Engineer: The target is an ABM domain-containing protein from Sphingobacterium: MDKTVKAYLQITLRINAADKGAASSVYDKFQASFLDQIKGAISAELLIGEEYIQLLHGFETAEDAKAFLSTELYNNSVLVALKPLILDNPEIRIFNVA

The starting nanobody, numbered sequentially along its chain, is: QVQLVESGGGLVQPGGSLRLSCAASGFSISSPLVYTLGWFRQAPGQGLEAVAAINVRAGSIYYADSVKGRFTISRDNSKNTLYLQMNSLRAEDTAVYYCAALAELPDYPGTFRYYWGQGTLVTVSS

The two are predicted to dock like this:
């Protein structure tokens, strides 16, 4: 049974290369909870670049993506856990799938 | 220029109360572009902790387990101010308290940023 992603939440975090493993470990702890508990959640991926990482979360709707940013899981687990590792204010964007 | 300024911190005895204020300027806290208003804290030598948050559009509210029943987040849109009422204070509530807002950028739909205040110190001590 496949639900279709209609929106993506993209959270881009600039981090030191030395902290990528710690960031990945933090993310691994949250990924299953996200897919299990968050309304409209379809997919969750951590993308690793040279200078930053990107959390890429697929949702049934853009409103579900926006609502996630106010949840306890995001605020108390993702934001709080990652904030010590990031160098700048996160870049947060929501995209609709064409 | 978006700015958040906390006030109301200070020294208080255990069991006491304080009310923190967070005055916003450069945006309206009631704007449809504002998604989250919240309070965070950091005790000396400790990591950041999310204390309370409100989804401005939906009206839902989160509290950390450590403060449930003692702290109340609220806002006054006419004063463009977010509040944290802190009752039954304990020594472990000693921290710098920060307010924060998550808002969609008016010139870049779909893009969101956090704005943080500079913090206000709360010390709970005999």
């Amino acid at each position: 049974m496949d639900k279709t992603v209609k929106a993506y939440l993209q959270i881009t975090l600039r981090i030191n290369a030395a902290d990528k493993g710690a960031a990945s470990s933090v993310y691994d702890k949250f990924q299953a909870s996200f897919l299990d508990q968050i309304k409209g959640a379809i997919s969750a991926e951590l993308l690793i670049g040279e200078e930053y990482i990107q959390l890429l979360h697929g949702f049934e709707t853009a409103e579900d993506a926006k609502a996630f940013l106010s949840t306890e899981l995001y605020n108390n687990s993702v934001l709080v856990a990652l904030k010590p590792l990031i160098l700048d204010n996160p870049e947060i964007r929501i995209f609709n799938v064409a | 220029q978006v700015q958040l300024v906390e006030s109301g911190g200070g020294l208080v005895q255990p069991g006491g109360s304080l009310r923190l204020s967070c005055a916003a300027s450069g945006f309206s806290i009631s704007s449809p572009l504002v998604y989250t208003l919240g309070w965070f804290r950091q005790a000396p030598g400790q990591g950041l902790e999310a204390v309370a948050a409100i989804n401005v559009r939906a009206g839902s509210i989160y509290y950390a387990d450590s403060v449930k029943g003692r702290f109340t987040i609220s806002r006054d849109n006419s004063k463009n101010t977010l509040y944290l009422q802190m009752n039954s204070l304990r020594a472990e509530d000693t921290a710098v308290y920060y307010c924060a807002a998550l808002a969609e950028l008016p010139d870049y739909p779909g893009t969101f940023r956090y704005y943080w205040g500079q913090g206000t110190l709360v010390t709970v001590s005999s």

Analyst: All structures and outcomes here are computed predictions, plausible but unconfirmed by measurement.

Engineer: The first step puts Y62H in the binder's CDR2 loop and F112L in CDR3. Is that an upgrade or a downgrade for binding?

Analyst: A predicted downgrade. Binder Y62 rests against target E72 and N76, while binder F112 meets target K66, I92 and I94 and shares a backbone hydrogen bond with I92. The variant cannot be placed reliably. Shrinking both side chains may cost packing, but their effects can't be separated.

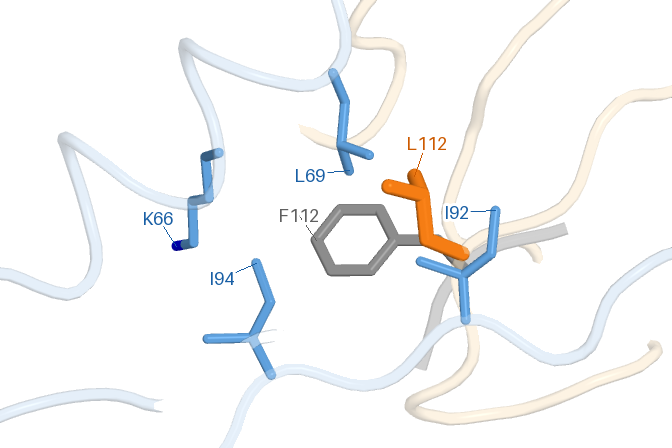
F112L laid onto the starting pose near target K66, L69, I92 and I94, with the old side chain gray, the new orange and the target blue. Dashes in these pictures mark polar contacts in a single prediction; the discussion ignores those that don't recur across predictions.

Engineer: Are L102W and R113L, both in CDR3, bad news for binding?

Analyst: Yes, the prediction is worse. Binder L102 sits against target L69, and binder R113 grazes target N89. No dependable pose emerges afterward, so crowding by the bulky tryptophan is only a guess.

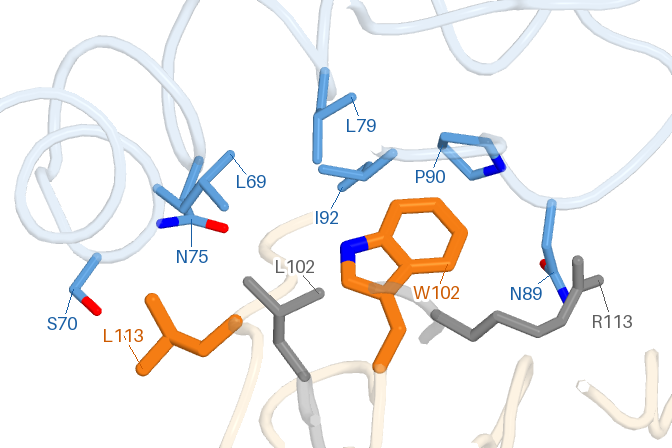
L102W and R113L near target L69, L79, N89 and I92.

Engineer: In which direction do F112S and Y114K in CDR3 push binding?

Analyst: Downward, as modelled. Binder Y114 lies against target Y74, L79 and I92, hydrogen bonding to Y74 and, through its backbone, to N89. The new pose is uncertain, but replacing both rings with polar side chains plausibly leaves a hydrophobic patch poorly covered.

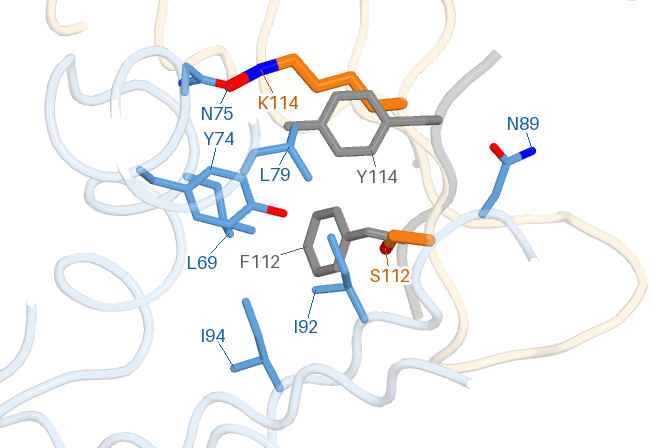
Y114K and F112S near target Y74, L79, I92 and I94.

Engineer: Is binding lost with L102Y and Y114W?

Analyst: Yes, predicted binding declines, and the starting design remains the current lead. Both substitutions add bulk, where the binder meets target L69 and Y74 respectively, and tryptophan lacks tyrosine's hydroxyl. Their new contacts are unresolved.

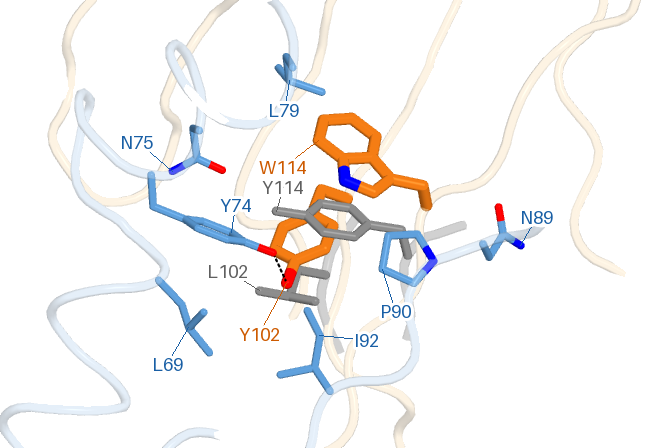
Y114W and L102Y near target L69, Y74, L79 and I92.

Engineer: Would a CDR3 variant with G110D and Y114Q lose its grip?

Analyst: No, its grip is expected to tighten, and it becomes the current lead. Binder D110 keeps glycine's backbone hydrogen bond to target I94, adds packing there and forms a salt bridge with target K66. Binder Q114 retains only tyrosine's contact with target L79. The charge pair may help, but either substitution could be responsible.

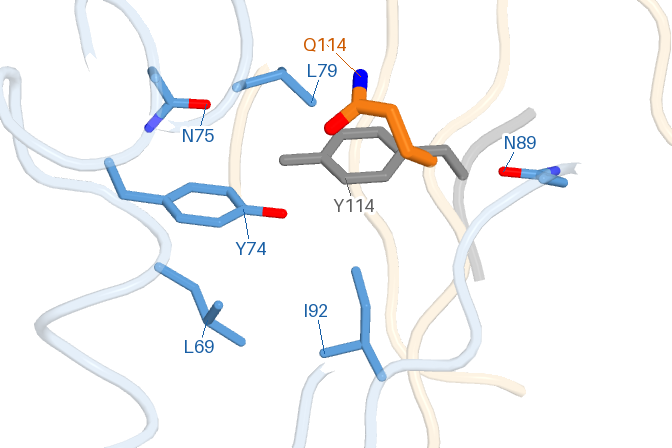
Y114Q near target Y74, L79, N89 and I92.

Engineer: On that lead, is Y62S with L102M an upgrade or a downgrade?

Analyst: Neither; it is a predicted sideways move and isn't kept. Binder S62 only brushes target E72 and loses N76, while flexible binder M102 trades target L69 for Y74 and I92. A loss and a gain may be cancelling.

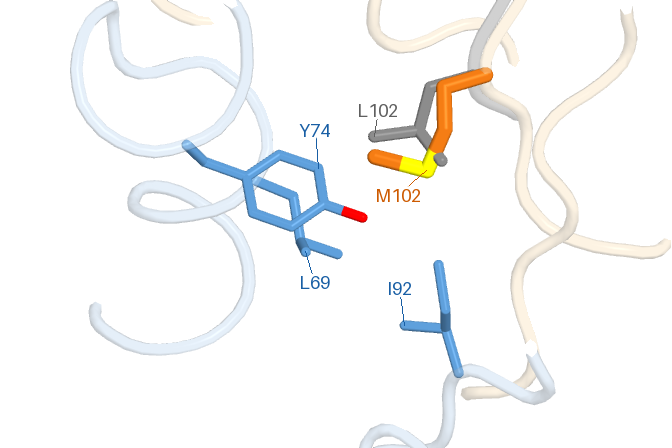
L102M near target L69, Y74 and I92.

Engineer: Is R57D in CDR2, together with L102I, bad news?

Analyst: Yes, modelled binding is far worse. In the current lead, binder R57 skims target S70 and binder L102 meets target L69. The variant has no trustworthy pose, so neither the charge reversal nor isoleucine's branching near the backbone can be singled out.

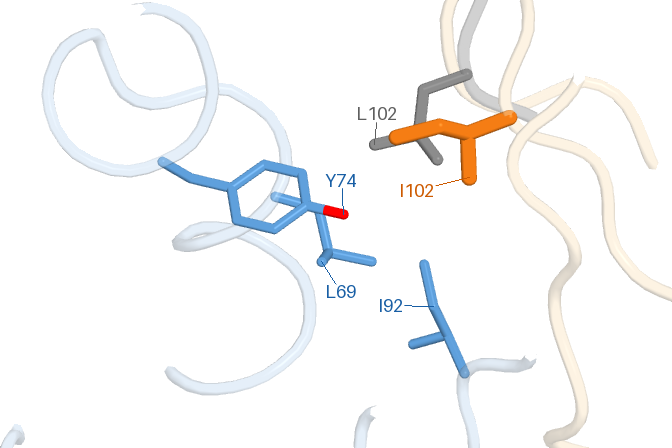
L102I near target L69, Y74 and I92.

Engineer: Which way does binding go with T36S in CDR1 and the reversion D110G?

Analyst: Sharply downward in the prediction. Binder T36 lightly touches target L69, S70 and N75, and glycine removes the side chain that pairs with target K66. That loss might contribute, but the variant's placement is too uncertain to tell.

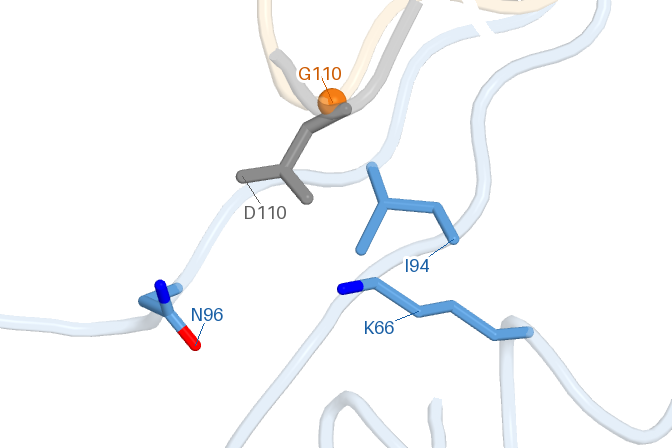
D110G near target K66, I94 and N96.

Engineer: Is binding lost with Y62G plus E104D in CDR3?

Analyst: Yes, computed binding falls steeply. Binder G62 gives up target E72 and N76, while binder position 104 has no stable contact before or after. The pose shifts, and binder Y35 and N55 lose their packing against target K66 and S70 respectively. Since serine was tolerated at 62 in another pairing, glycine's flexibility may matter more than the missing ring.

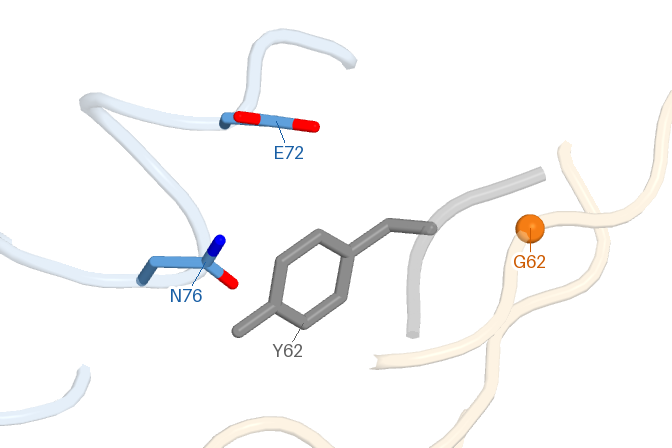
Y62G near target E72 and N76.

Engineer: Would T36S with D110Y loosen the grip?

Analyst: Yes, it is predicted to loosen. Binder S36 keeps only a faint touch on target N75. Binder Y110 holds the backbone bond to target I94 and leans on I94 and K66, without a salt bridge. Alongside the same T36S, tyrosine does less harm than glycine, perhaps through that packing.

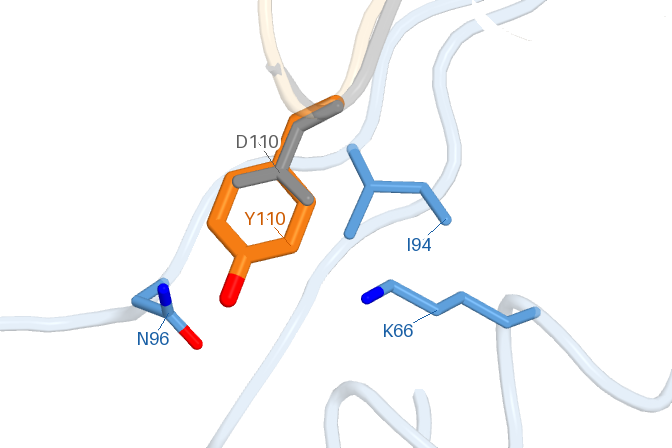
D110Y near target K66, I94 and N96.

Engineer: Is A58L in CDR2 with L102W an upgrade or a downgrade?

Analyst: A large predicted downgrade. Binder A58 has no lasting target contact, binder L102 touches target L69, and the variant finds no convincing pose. Tryptophan at 102 again accompanies a decline, which suggests limited room without proving it.

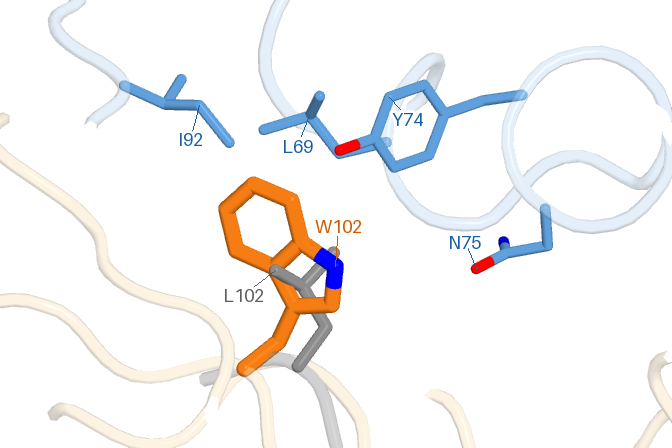
L102W near target L69, Y74, N75 and I92.

Engineer: Are N55Y and A58V, both in CDR2, bad news?

Analyst: No, they are good news for predicted binding, and both join the current lead. Binder Y55 rests on target S70 as asparagine did, and binder V58, like alanine, makes no consistent contact. These contacts don't explain the gain.

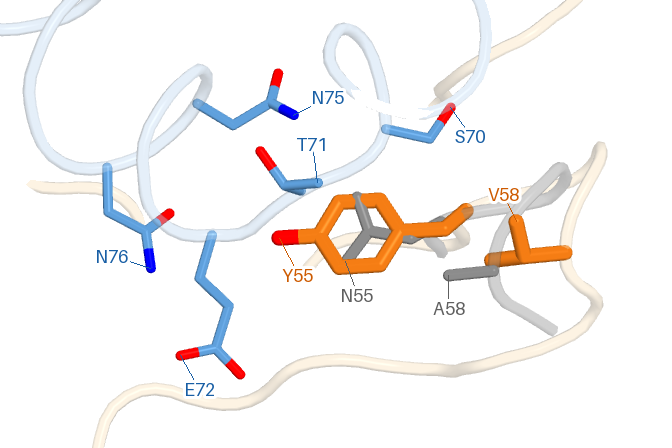
N55Y and A58V near target S70, T71, E72 and N75.

Engineer: Where do D107G and D110G in CDR3 push binding?

Analyst: Nowhere; the prediction stays about level, and the current lead stands. Binder position 107 has no steady partner either way. Binder G110 loses the salt bridge to target K66 and the packing on I94 but keeps the backbone bond, so the bridge seems dispensable in this setting.

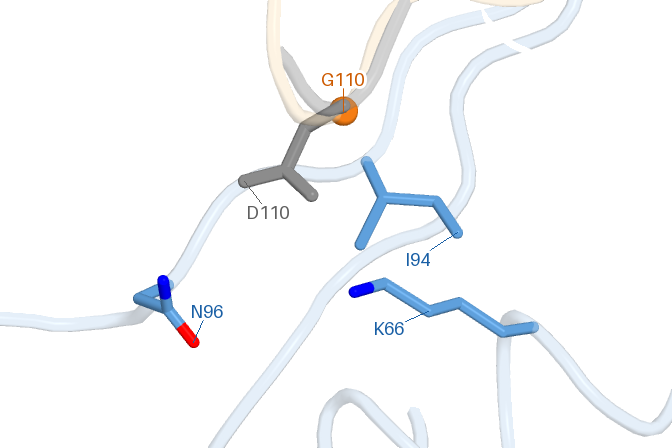
D110G beside target K66, I94 and N96.

Engineer: Is binding lost with R113F and Q114E?

Analyst: Yes, it is expected to decline. Binder F113 lies against target N89, as arginine does. Binder E114 leaves target L79 for P90 and I92 and hydrogen bonds to Y74. Placing a negative charge among nonpolar groups may cost more than that bond returns.

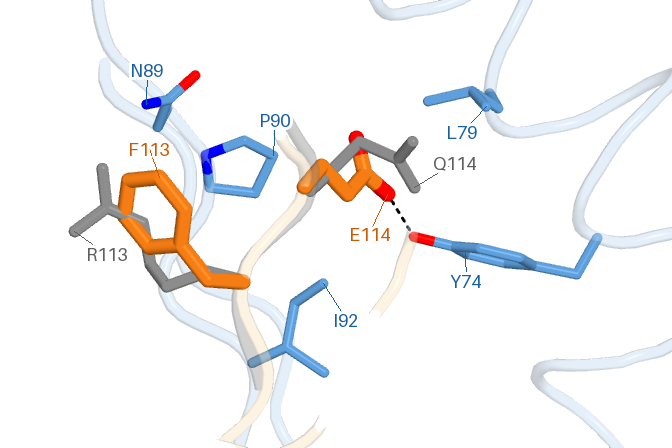
Q114E and R113F near target Y74, L79, N89, P90 and I92.

Engineer: Would the binder lose grip with T36L and D110M?

Analyst: Yes, its modelled grip loosens greatly. Binder T36 hydrogen bonds to target S70 in the current lead, whereas leucine, lacking a hydroxyl, presses on target N75. Binder M110 keeps the contacts with target I94 but meets K66 without a salt bridge. Binder framework residue F40 also loses target L79, so the disturbance may spread.

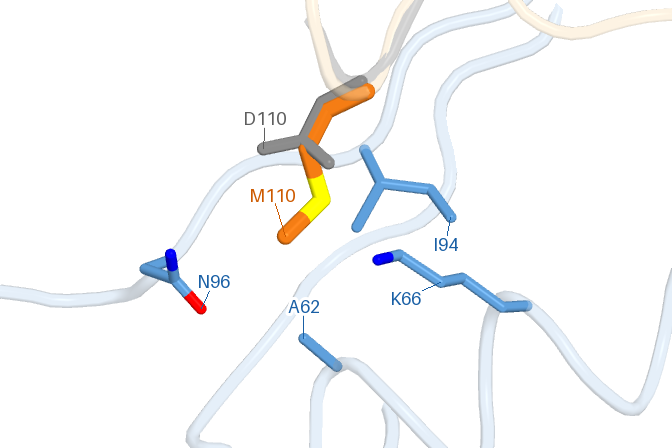
D110M near target A62, K66, I94 and N96.

Engineer: Is L102I with F112Y an upgrade or a downgrade?

Analyst: A severe downgrade, by prediction. Binder I102 moves from target L69 to Y74. Binder Y112 keeps phenylalanine's contacts with target L69, I92 and I94, backbone bond included, and binder Q114 gains target P90. A hydroxyl may suit that greasy patch poorly, though isoleucine at 102 also featured in an earlier large drop.

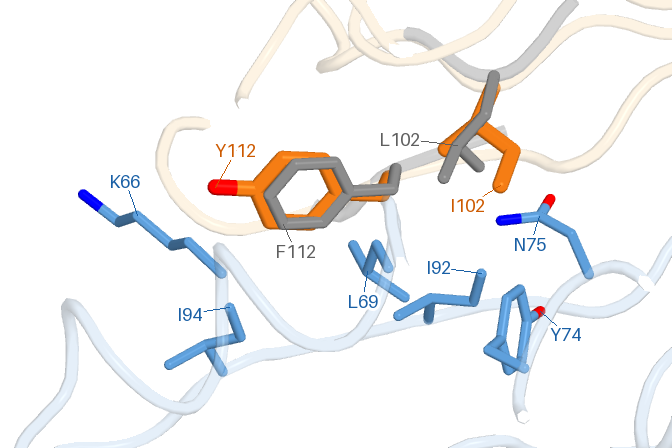
F112Y and L102I near target L69, Y74, I92 and I94.

Engineer: Is pairing D110M with Q114M bad news?

Analyst: Yes, computed binding weakens. Binder M110 again swaps the salt bridge with target K66 for packing. Binder M114 gains a backbone hydrogen bond to target N89 but leaves L79, a contact also lost with glutamate and possibly worth keeping.

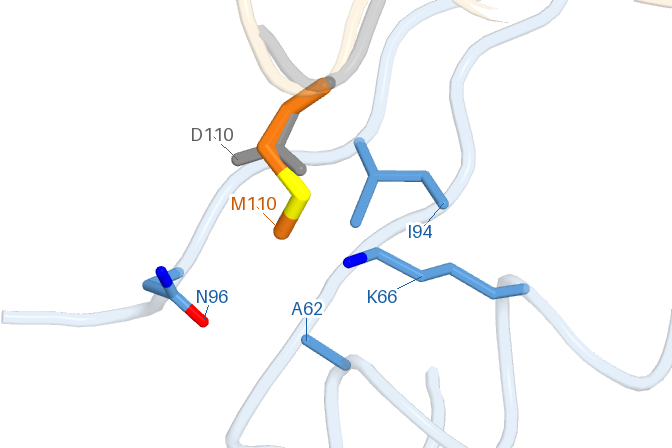
D110M beside target A62, K66, I94 and N96.

Engineer: In which direction do Y55D and the reversion Q114Y push binding?

Analyst: Far downward, as predicted. Binder Y114 recovers its original contacts with target Y74, L79, I92 and N89, binder D55 still meets target S70, and binder R57 gains a salt bridge with target E63. The contacts don't account for the drop, though the step removes a residue introduced by each earlier gain.

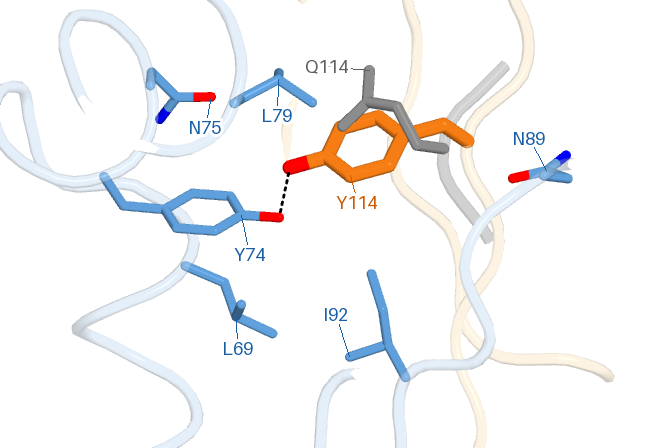
Q114Y near target Y74, L79, N89 and I92.

Engineer: Is binding lost with D110L and F112V?

Analyst: No, predicted binding is gained, and this becomes the current lead. Binder L110 drops the salt bridge but keeps its packing and backbone bond with target I94. The smaller binder V112 releases I94 while retaining target L69, I92 and its backbone bond.

Elsewhere, binder Y35 reaches target L69, binder Y55 reaches target T71, and the backbone of binder V56 bonds to target S70. Binder T111 and R113 lose target R93 and N89 respectively. A slimmer residue at 112 may let the other loops settle closer, though neither substitution is tested alone.

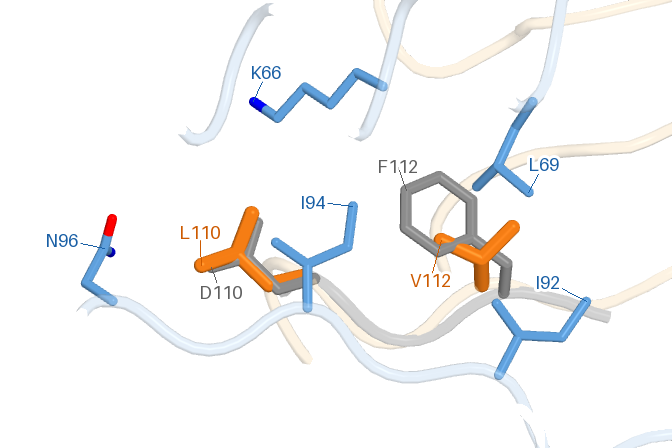
D110L and F112V near target K66, L69, I92 and I94.

Engineer: Which design is best overall?

Analyst: That one, carrying N55Y, A58V, G110L, F112V and Y114Q. It has a confidently modelled interface and is predicted to bind far better than the start: QVQLVESGGGLVQPGGSLRLSCAASGFSISSPLVYTLGWFRQAPGQGLEAVAAIYVRVGSIYYADSVKGRFTISRDNSKNTLYLQMNSLRAEDTAVYYCAALAELPDYPLTVRQYWGQGTLVTVSS

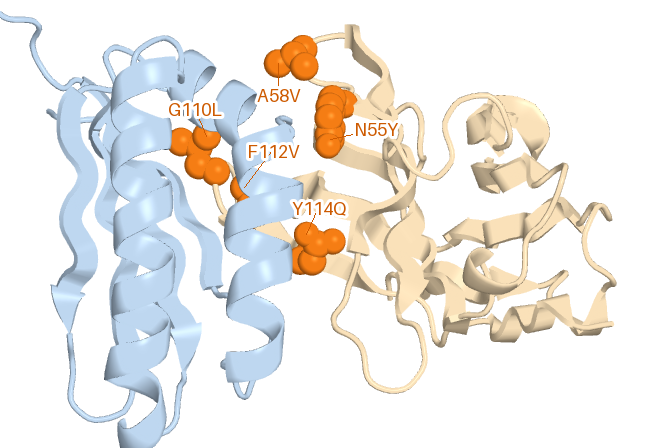
The final complex, with the target pale blue, the binder pale orange and side chains that differ from the start as orange spheres.

Engineer: What does this target want from a binder?

Analyst: The predictions favor a CDR3 whose backbone at 110 and 112 pairs with the target strand at I94 and I92. Moderate hydrophobic side chains, binder L102, L110 and V112, cover target L69, Y74, I92 and I94, while neutral binder Q114 keeps hold of target L79.

Around target S70, they favor hydrogen bonds from the backbones of binder Y35, V56 and R57, with binder T36 bonding to the backbone of target L69. The binder's aromatic Y55 and Y62 spread over target S70 to E72, N75 and N76, and compact binder V58 meets target A67 and S70. In the best design, binder R57 and E104 form salt bridges with target E63 and K66 respectively. The binder's hydrophobic framework residues F40, L48 and W116, never varied, cover target L79, V80 and K83.

Because substitutions came in pairs, the warnings are tentative. In the binder, the predictions lean against aromatics or isoleucine at 102, hydroxyl groups at 112, charge at 114, aspartate at 55 or 57, glycine at 62 and replacing T36. They favor preserving the backbone pairing and a good overall fit over simply adding bulk or contacts.